# Mutations in a minibinder against a Thermofilum pendens acetyltransferase

The target is the ribosomal-protein-alanine N-acetyltransferase of Thermofilum pendens.

Target sequence: MCSGALVLVKLRNFEPKDLLELMRIELSSFPTDTFDEHIFFQLYESCRDLFLVAEAEGKIVGYSVTCIEWEGDTLMGHVHSIAVDPALRRRGVGRALMEETFRRLRSLGVSEVKLEVSVNNEAGLRFWQSLGFEPVGIKKEYYADGSDALVMRMKL

Starting binder sequence: MSSSSSSSVKSPKGYDVDDPEFPLKLQMAKALYNFLVLRVKARKLIKAGLANSESFKEAIREMRALKRKMRVLKKEYEKVMKEKNK

The predicted pose of the binder on its target:
């Protein structure tokens, strides 16, 4: 069973020189709640090798950024953002980004991952569930447009 | 001309970047990330039989310093959250 078009995607660490191209992906992916260059640089400094970009044919086609935090006594990965160029969605780019993120989190001894996703983002909900995330709570009026966030978690 | 994007954006927005605690959350994340990297380094040095090396001792000292920094940052975070919730 083939799950989509074959696209040769390379994953690598985000580098500050990528900011302009990343801003293009960000602004084309999100109508609200966008990160600016300052916030991306702060995330780079704080989350380092957990800030990944995906390249196809020499162009950045997606990114993800995850940080680590304590939740009680648990080391928790927290996915802050993921965006994939609309032209390349459902071609495994998002899954590739997250699977490498999980591998790196495991190598640092992190055992769980969480995220927030809009209850109105049906494609995102299906994506996270396909990776093994399960809903565990709701944050009311979490996003700028007033929508609720579903809190989802997965054991690594 | 930008077109109206109705694409299904798969992006969790886990932090409100305008919250007063957001810079502290990033500082805490940075300290924790650096601590975990050093922990991996220390474990590799033990595995290589270098637990008495200067590199191992430096890693342990830095890990202790980062633990103290994380404790200070946690107190600052709790103070900001108290003020925000008043």
């Amino acid at each position: 069973m083939c799950s989509g078009a074959l696209v040769l995607v390379k994953l690598r660490n985000f580098e500050p020189k990528d900011l302009l191209e990343l801003m293009r992906i960000e602004l084309s992916s999100f109508p609200t709640d966008t990160f600016d260059e300052h916030i991306f640089f702060q995330l780079y400094e704080s989350c380092r090798d957990l800030f990944l970009v995906a390249e196809a044919e020499g162009k950045i086609v997606g990114y993800s950024v995850t940080c680590i935090e304590w939740e009680g006594d648990t080391l928790m990965g927290h996915v802050h953002s993921i965006a994939v160029d609309p032209a390349l969605r459902r071609r495994g780019v998002g899954r590739a980004l997250m699977e490498e993120t999980f591998r790196r989190l495991r190598s640092l001894g992190v055992s769980e991952v969480k995220l927030e996703v809009s209850v109105n983002n049906e494609a995102g909900l299906r994506f996270w569930q396909s990776l093994g995330f399960e809903p565990v709570g709701i944050k009311k009026e979490y996003y700028a447009d007033g929508s609720d966030a579903l809190v989802m978690r997965m054991k690594l | 001309m930008s077109s109206s994007s109705s694409s299904s954006v798969k992006s969790p927005k886990g932090y409100d970047v305008d919250d007063p605690e957001f810079p502290l959350k990033l500082q805490m994340a940075k300290a924790l990330y650096n601590f975990l990297v050093l922990r991996v380094k220390a474990r590799k040095l033990i595995k290589a039989g270098l637990a008495n090396s200067e590199s191992f001792k430096e890693a342990i000292r830095e890990m202790r310093a980062l633990k103290r920094k994380m404790r200070v940052l946690k107190k600052e975070y709790e103070k900001v959250m108290k003020e925000k919730n008043k």

Every structure and outcome here is a computational prediction, and none has been measured in the laboratory.

## 1. Ser8Glu, Lys13Gln and Leu32Tyr

In the binder's loop, Ser8 only grazes the target, while Lys13 forms a salt bridge with target Glu26 and lies against Phe30, Asp33 and Phe35. On the binder's first helix, Leu32 meets target Ile68, Glu69, Trp70 and Leu75.

Together, the mutations are predicted to destabilize the complex. Glu8 reaches target Arg89 and Tyr32 keeps the leucine's partners, but Gln13 retains only a hydrogen bond to Glu26 and contact with Phe35. Losing the charge pair is a plausible cost, though it is not tested alone.

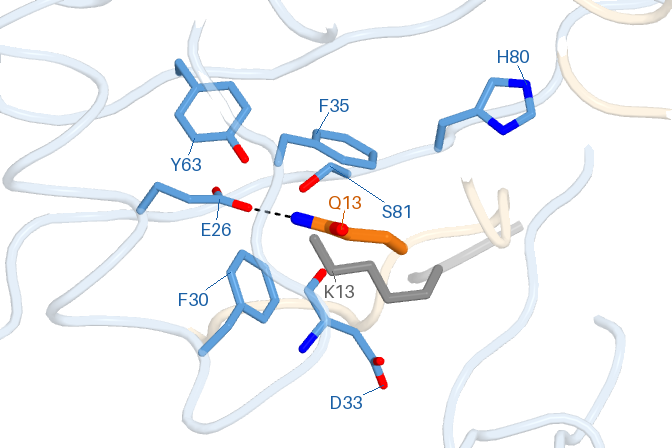
Lys13Gln, with the old side chain in gray, the new one in orange, and target residues including Glu26, Phe30 and Phe35 in blue. Here and below, any dashes link polar atoms that lie close in one sampled model; a bond that most other predictions lack is treated as absent in the text.

## 2. Ser11Thr

The binder's loop residue Ser11 lightly brushes target Ser81 and Ile82. Replacing it with threonine leaves predicted stability essentially unchanged. The binder shifts, and Thr11 sits loosely near target Phe35, His80 and Tyr142, so the added methyl group apparently finds little to grip.

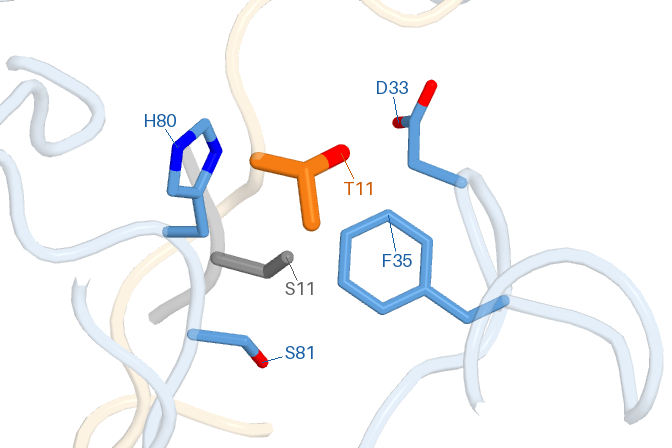
Ser11Thr near target Phe35, His80 and Ser81, with the old binder overlaid on the new pose.

## 3. Tyr15Phe, Leu26Phe and Tyr33Asp

Binder Tyr15, in the loop, rests on target His78 and His80. Along the helix, Leu26 touches target Gln42 and Ser46, while Tyr33 lies against Arg48, Leu50 and Leu108 and hydrogen-bonds to the Asp49 backbone.

The model predicts that this set strongly destabilizes the complex. Both phenylalanines find nonpolar partners, including target Leu43, but Asp33 loses the tyrosine's contacts and puts a negative charge near target Asp49. Repulsion and lost packing there are the likeliest explanation.

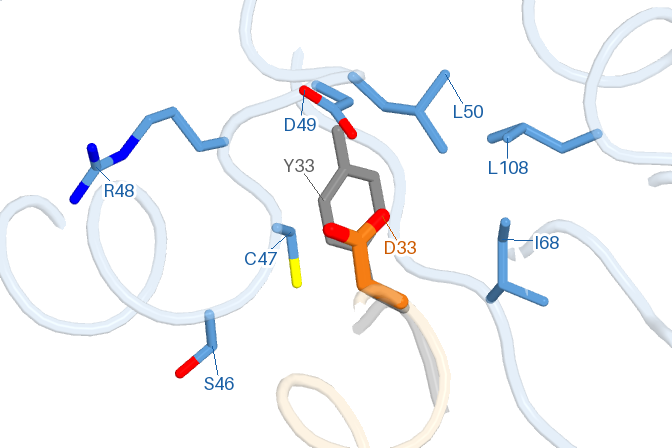
Tyr33Asp beside target Arg48, Asp49, Leu50 and Leu108.

## 4. Ser5Ile, Ser11Ala and Val40Ile

The binder's loop serines 5 and 11 make only glancing contact, and its helical Val40 touches target Leu108. Changing all three is predicted to destabilize the complex. Ile5 meets target Arg89, Ala11 touches Phe35 and forms a backbone hydrogen bond with His80, and Ile40 stays on Leu108. These contacts do not explain the decline.

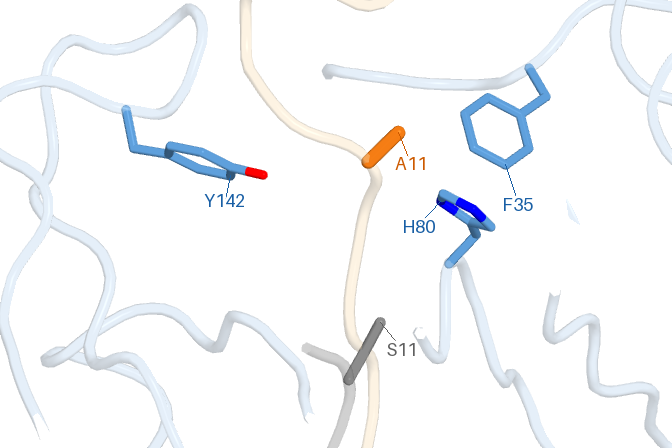
Ser11Ala near target Phe35, His80 and Tyr142, with the old binder overlaid on the new pose.

## 5. Ser11Gln, Leu26Tyr and Leu36Asp

Binder Ser11 is scarcely engaged, Leu26 lies against target Gln42 and Ser46, and the helical Leu36 covers target Ile68, Leu75 and Leu108.

Severe destabilization of the complex is predicted. The binder cannot be placed reliably, so its new contacts are unknown. Asp36 is a reasonable suspect, since burying a carboxylate among aliphatic side chains strips away its water without supplying a polar partner.

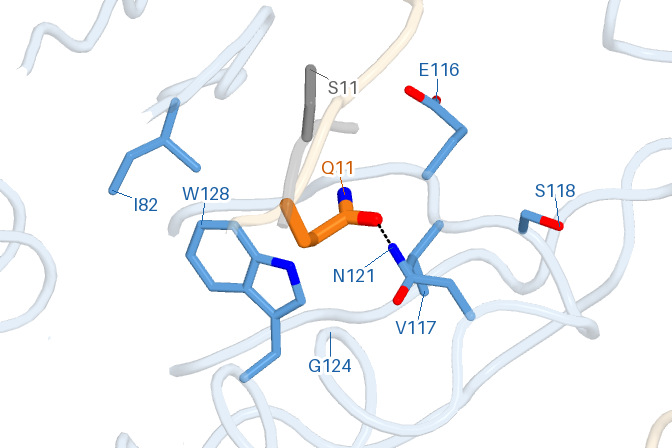
Ser11Gln, drawn with target Ile82, Glu116, Asn121 and Trp128.

## 6. Pro12Lys

Pro12, in the binder's loop, rests against target Val79, Leu115 and Glu116. Lysine here is predicted to stabilize the complex, and this design becomes the running best.

Lys12 forms a salt bridge with target Glu26, hydrogen-bonds to Ser81 and lies along Phe30, Asp33 and Phe35, much as Lys13 does in the starting design. Its backbone bonds to target Glu116 and Tyr143, and binder residues 8 to 10 gain contacts too. Lysine probably suits a site that is both acidic and aromatic because it carries a positive charge on a hydrocarbon stem. Removing proline also frees a backbone NH and may let the loop settle.

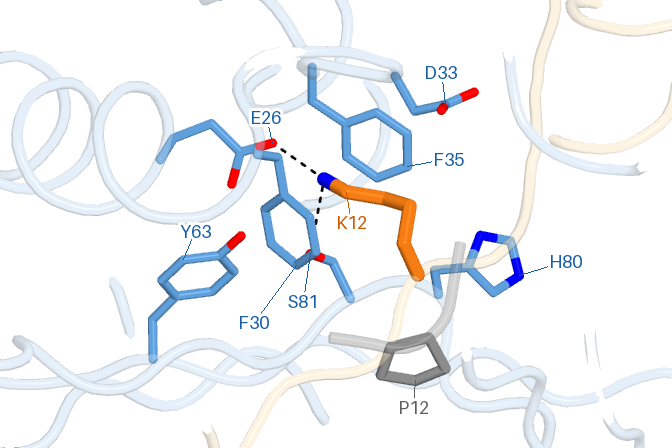
Pro12Lys among target Glu26, Phe30, Asp33, Phe35 and Ser81.

## 7. Ser7Leu, Val9Leu and Ala29Asn

In the running best, loop residue Val9 contacts target Val84, Phe127 and Trp128. Binder Ser7 skims target Arg89, and the helical Ala29 skims Ser46, Cys67 and Ile68.

The combination is predicted to destabilize the complex. Both leucines reach target Phe127, and Asn29 remains peripheral. The binder shifts, however, and its Ser11 loses a backbone bond with target Ile82 and contact with Trp128. Fitting the larger side chains may displace the rest of the loop.

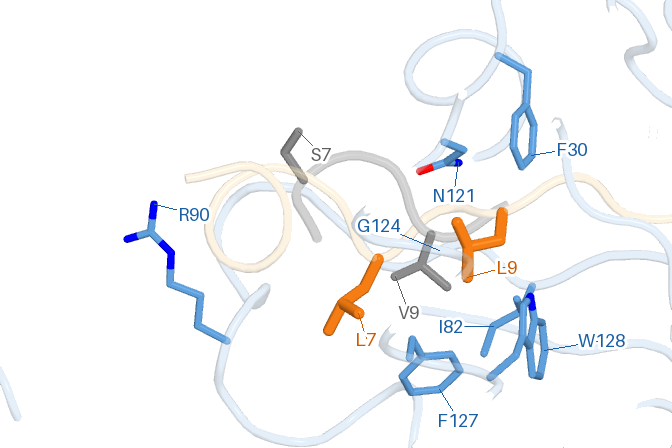
Val9Leu and Ser7Leu near target Ile82, Phe127 and Trp128, with the old binder overlaid on the new pose.

## 8. Ser7Lys

Binder Ser7 has only its marginal contact with target Arg89. With lysine in its place, the prediction is a destabilized complex. Lys7 engages no more closely, while binder Ser8, Val9 and Tyr33 lose interactions with target Asn121, Val84 and Asp49, respectively. A positive charge near an arginine, with no acidic partner, may unsettle the loop.

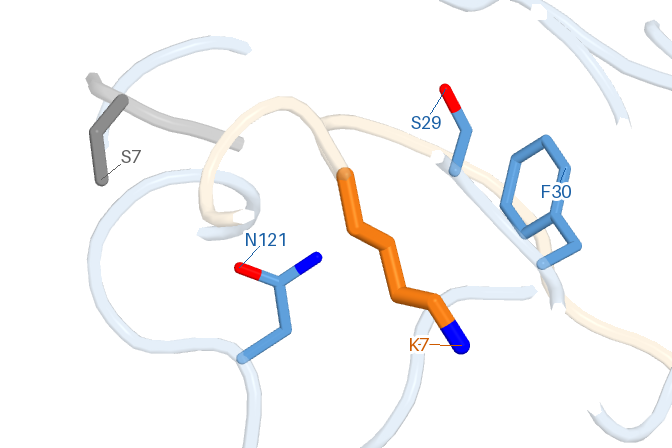
Ser7Lys with target Ser29, Phe30 and Asn121, the old binder overlaid on the new pose.

## 9. Ser7Ala, Ser11Phe and Leu36Val

Binder Ser7 remains peripheral, but Ser11 now hydrogen-bonds to the backbones of target Ile82 and Glu116 and touches Trp128. Leu36 spans target Ile68, Leu75 and Leu108.

These mutations are predicted to destabilize the complex. Ala7 has no lasting contact. Phe11 meets target Val79, Ile82 and Trp128, but both it and binder Lys12 lose their bonds to Glu116. The shorter Val36 no longer reaches target Ile68, so either the loop or the helix could be responsible.

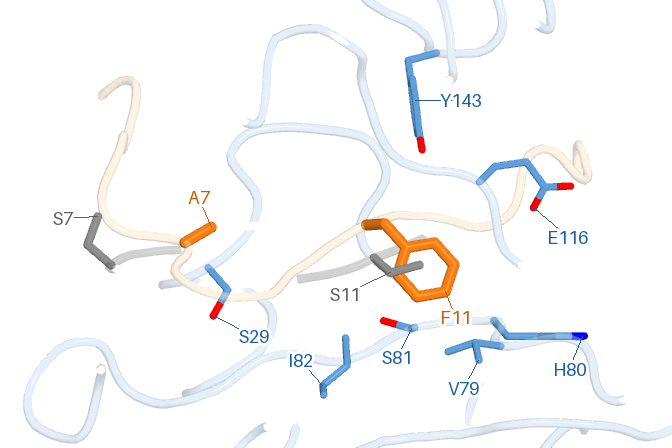
Ser11Phe and Ser7Ala, with target residues including Val79, Ile82 and Glu116.

## 10. Lys10Arg, Pro23Gln and Leu26Phe

Lys10, in the binder's loop, touches target Phe30 and hydrogen-bonds to the Ser29 backbone. On the helix, Pro23 has no lasting contact, while Leu26 meets target Gln42 and bonds through its backbone to Ser46.

This trio is predicted to stabilize the complex and joins Pro12Lys in the running best. The binder shifts, and Arg10 now holds the salt bridge with target Glu26, lying against Phe30, Phe35 and Ser81 and bonding to the Asp33 backbone. Gln23 hydrogen-bonds to target Gln42, and Phe26 extends its reach to Leu43, Cys67 and His80.

Arginine's flat, charged group suits an acid flanked by aromatic rings, and phenylalanine may fill space that leucine leaves open. No single mutation can be credited, although the reappearance of Leu26Phe suggests that it was not the main liability in round 3.

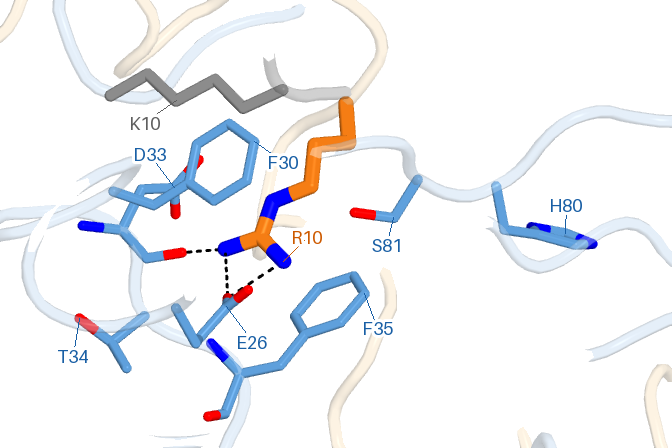
Lys10Arg among target Glu26, Phe30, Asp33 and Phe35, with the old binder overlaid on the new pose.

## 11. Tyr15Arg, Lys30His and Arg39Ala

Binder Tyr15 now lies against target Phe35, Ile39 and His80, hydrogen-bonding to the last. On the helix, Lys30 forms a salt bridge with target Glu45, and Arg39 bonds to the Leu108 backbone.

Replacing them is predicted to destabilize the complex. Arg15 pairs with target Asp33 but leaves Ile39 and His80, His30 keeps only a hydrogen bond to the Glu45 backbone, and Ala39 disengages. One new salt bridge apparently cannot offset these losses.

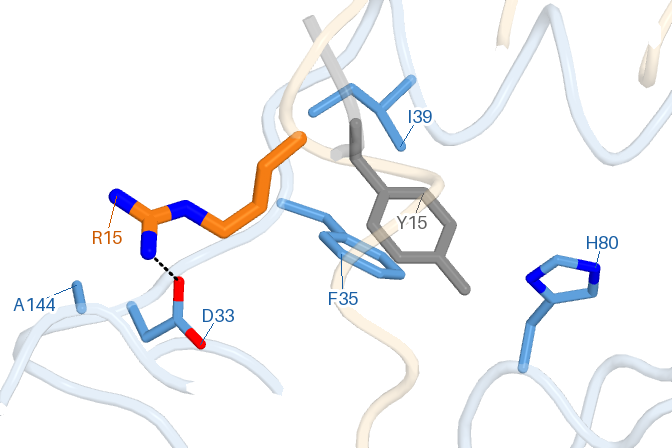
Tyr15Arg near target Asp33, Phe35, Ile39 and His80.

## 12. Ser5Tyr, Ser7Leu and Ala29Asn

Binder Ser5 hydrogen-bonds to the backbone of target Ser29, while Ser7 and Ala29 sit at the fringe of the interface. The mutations are predicted neither to stabilize nor to destabilize the complex appreciably. Leu7 gains target Ile82 and Phe127, Asn29 stays loosely placed, and Tyr5 and binder Arg39 lose their hydrogen bonds to the target. Gains and losses may cancel.

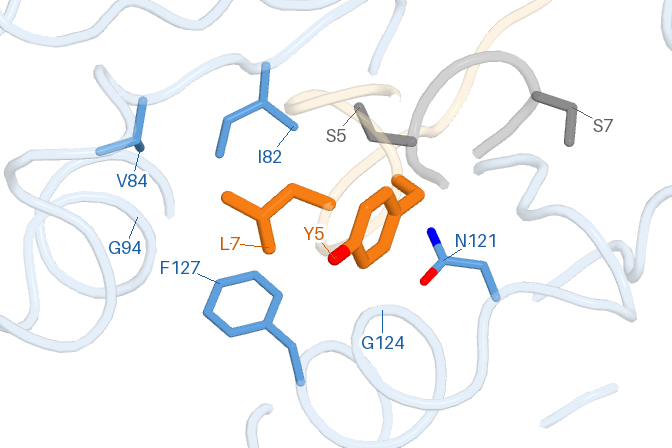
Ser7Leu and Ser5Tyr near target Ile82, Asn121 and Phe127, with the old binder overlaid on the new pose.

## 13. Ser3Trp, Arg10Leu and Tyr15Met

Within the binder's loop, Ser3 has no regular partner, Arg10 pairs with target Glu26, and Tyr15 rests on Phe35, Ile39 and His80.

The complex is predicted to be destabilized. In a shifted pose, Trp3 finds target Ala83 and Val84, but Leu10 touches only Thr34 and Phe35, and Met15 loses steady contact. Giving up both the charged and the aromatic anchor probably outweighs the new packing.

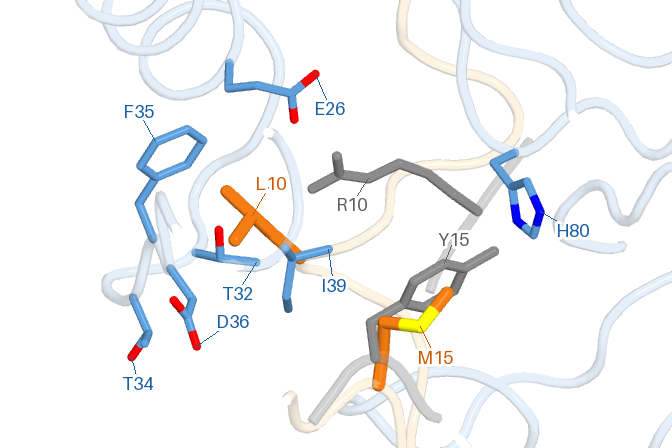
Arg10Leu and Tyr15Met near target Glu26, Phe35, Ile39 and His80, with the old binder overlaid on the new pose.

## 14. Ala29Asn

The binder's helical Ala29 just reaches target Ser46, Cys67 and Ile68. On its own, asparagine makes no clear difference to predicted stability. It adds a faint contact with target Glu69, while binder Lys12 and Lys13 each lose a hydrogen bond. The position seems tolerant, which points to the loop mutations as the likelier cause in round 7.

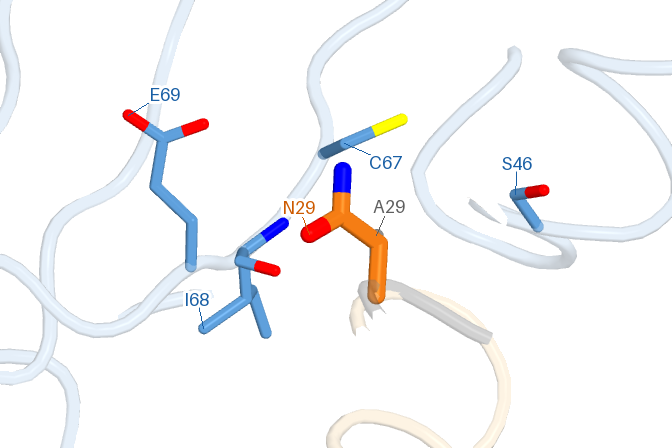
Ala29Asn beside target Ser46, Cys67, Ile68 and Glu69.

## 15. Ser6Tyr, Ser11Phe and Tyr33Trp

Binder Ser6 has no persistent contact, and Ser11 lies against target Tyr142 and Tyr143, bonding to the former's backbone. Tyr33 still meets target Arg48, Leu50 and Leu108 and bonds to the Asp49 backbone.

Destabilization of the complex is predicted. Tyr6 reaches target Ile82, Val84 and Phe127, and Trp33 packs broadly but lacks the Asp49 bond. Phe11 touches only target His80, while binder Val9 and Arg10 lose contact with Ser81. As in round 9, bulk at position 11 may disturb its neighbors.

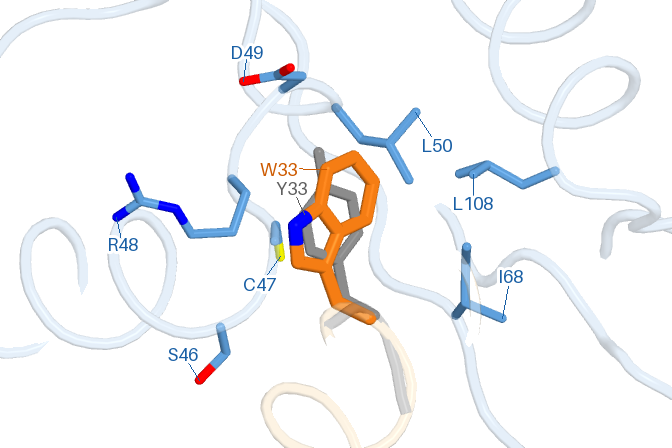
Tyr33Trp beside target Arg48, Asp49, Leu50, Ile68 and Leu108.

## 16. Leu32Phe, Tyr33Phe and Arg39His

On the binder's helix, Leu32 contacts target Ile68, Glu69, Trp70 and Leu75, while Tyr33 and Arg39 hydrogen-bond to the backbones of target Asp49 and Leu108.

This set is predicted to destabilize the complex greatly, and no dependable binding arrangement emerges. Phenylalanine lacks tyrosine's hydroxyl and histidine lacks arginine's reach, so both bonds may be lost, while Phe32 may crowd its site. The individual effects cannot be separated.

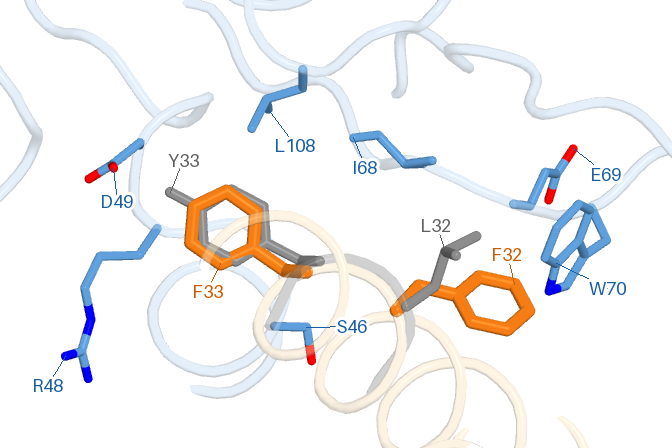
Tyr33Phe and Leu32Phe, with target Arg48, Asp49, Ile68, Trp70 and Leu108.

## The best design

The best design overall comes from round 10 and carries Lys10Arg, Pro12Lys, Pro23Gln and Leu26Phe. It is predicted to form a far more stable complex than the starting binder, with a confidently modelled interface.

Final binder sequence: MSSSSSSSVRSKKGYDVDDPEFQLKFQMAKALYNFLVLRVKARKLIKAGLANSESFKEAIREMRALKRKMRVLKKEYEKVMKEKNK

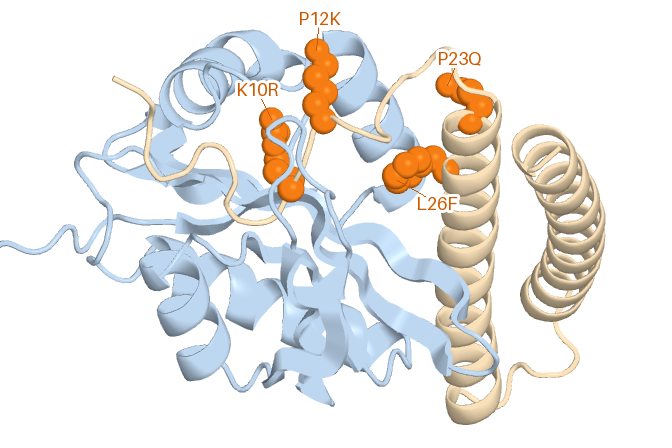
The final complex, with the target in pale blue, the binder in pale orange and the side chains that differ from the start as orange spheres.

## What the target asks of a binder

In the binder's loop, the predictions favor a long, positive side chain that reaches target Glu26 between Phe30 and Phe35, a role finally held by Arg10. They also favor lysine over proline at 12, a small polar residue at 11, and tyrosine at 15 against target Ile39 and His80.

Along the helix, the favored design places Gln23 at target Gln42, Phe26 against Leu43 and Cys67, and Lys30 opposite Glu45. Binder Leu32, Leu36 and Val40 cover the nonpolar surface of target Ile68, Trp70, Leu75 and Leu108, while Tyr33 and Arg39 supply hydrogen bonds to the target's backbone. Position 29 accepts alanine or asparagine.

The predictions argue against acidic residues at binder positions 33 and 36, bulk at 11, lysine at 7, and trading established polar bonds for extra hydrophobic contact near the N terminus. Most of these preferences are inferred from combined mutations, and Pro12Lys is the only predicted gain shown in isolation.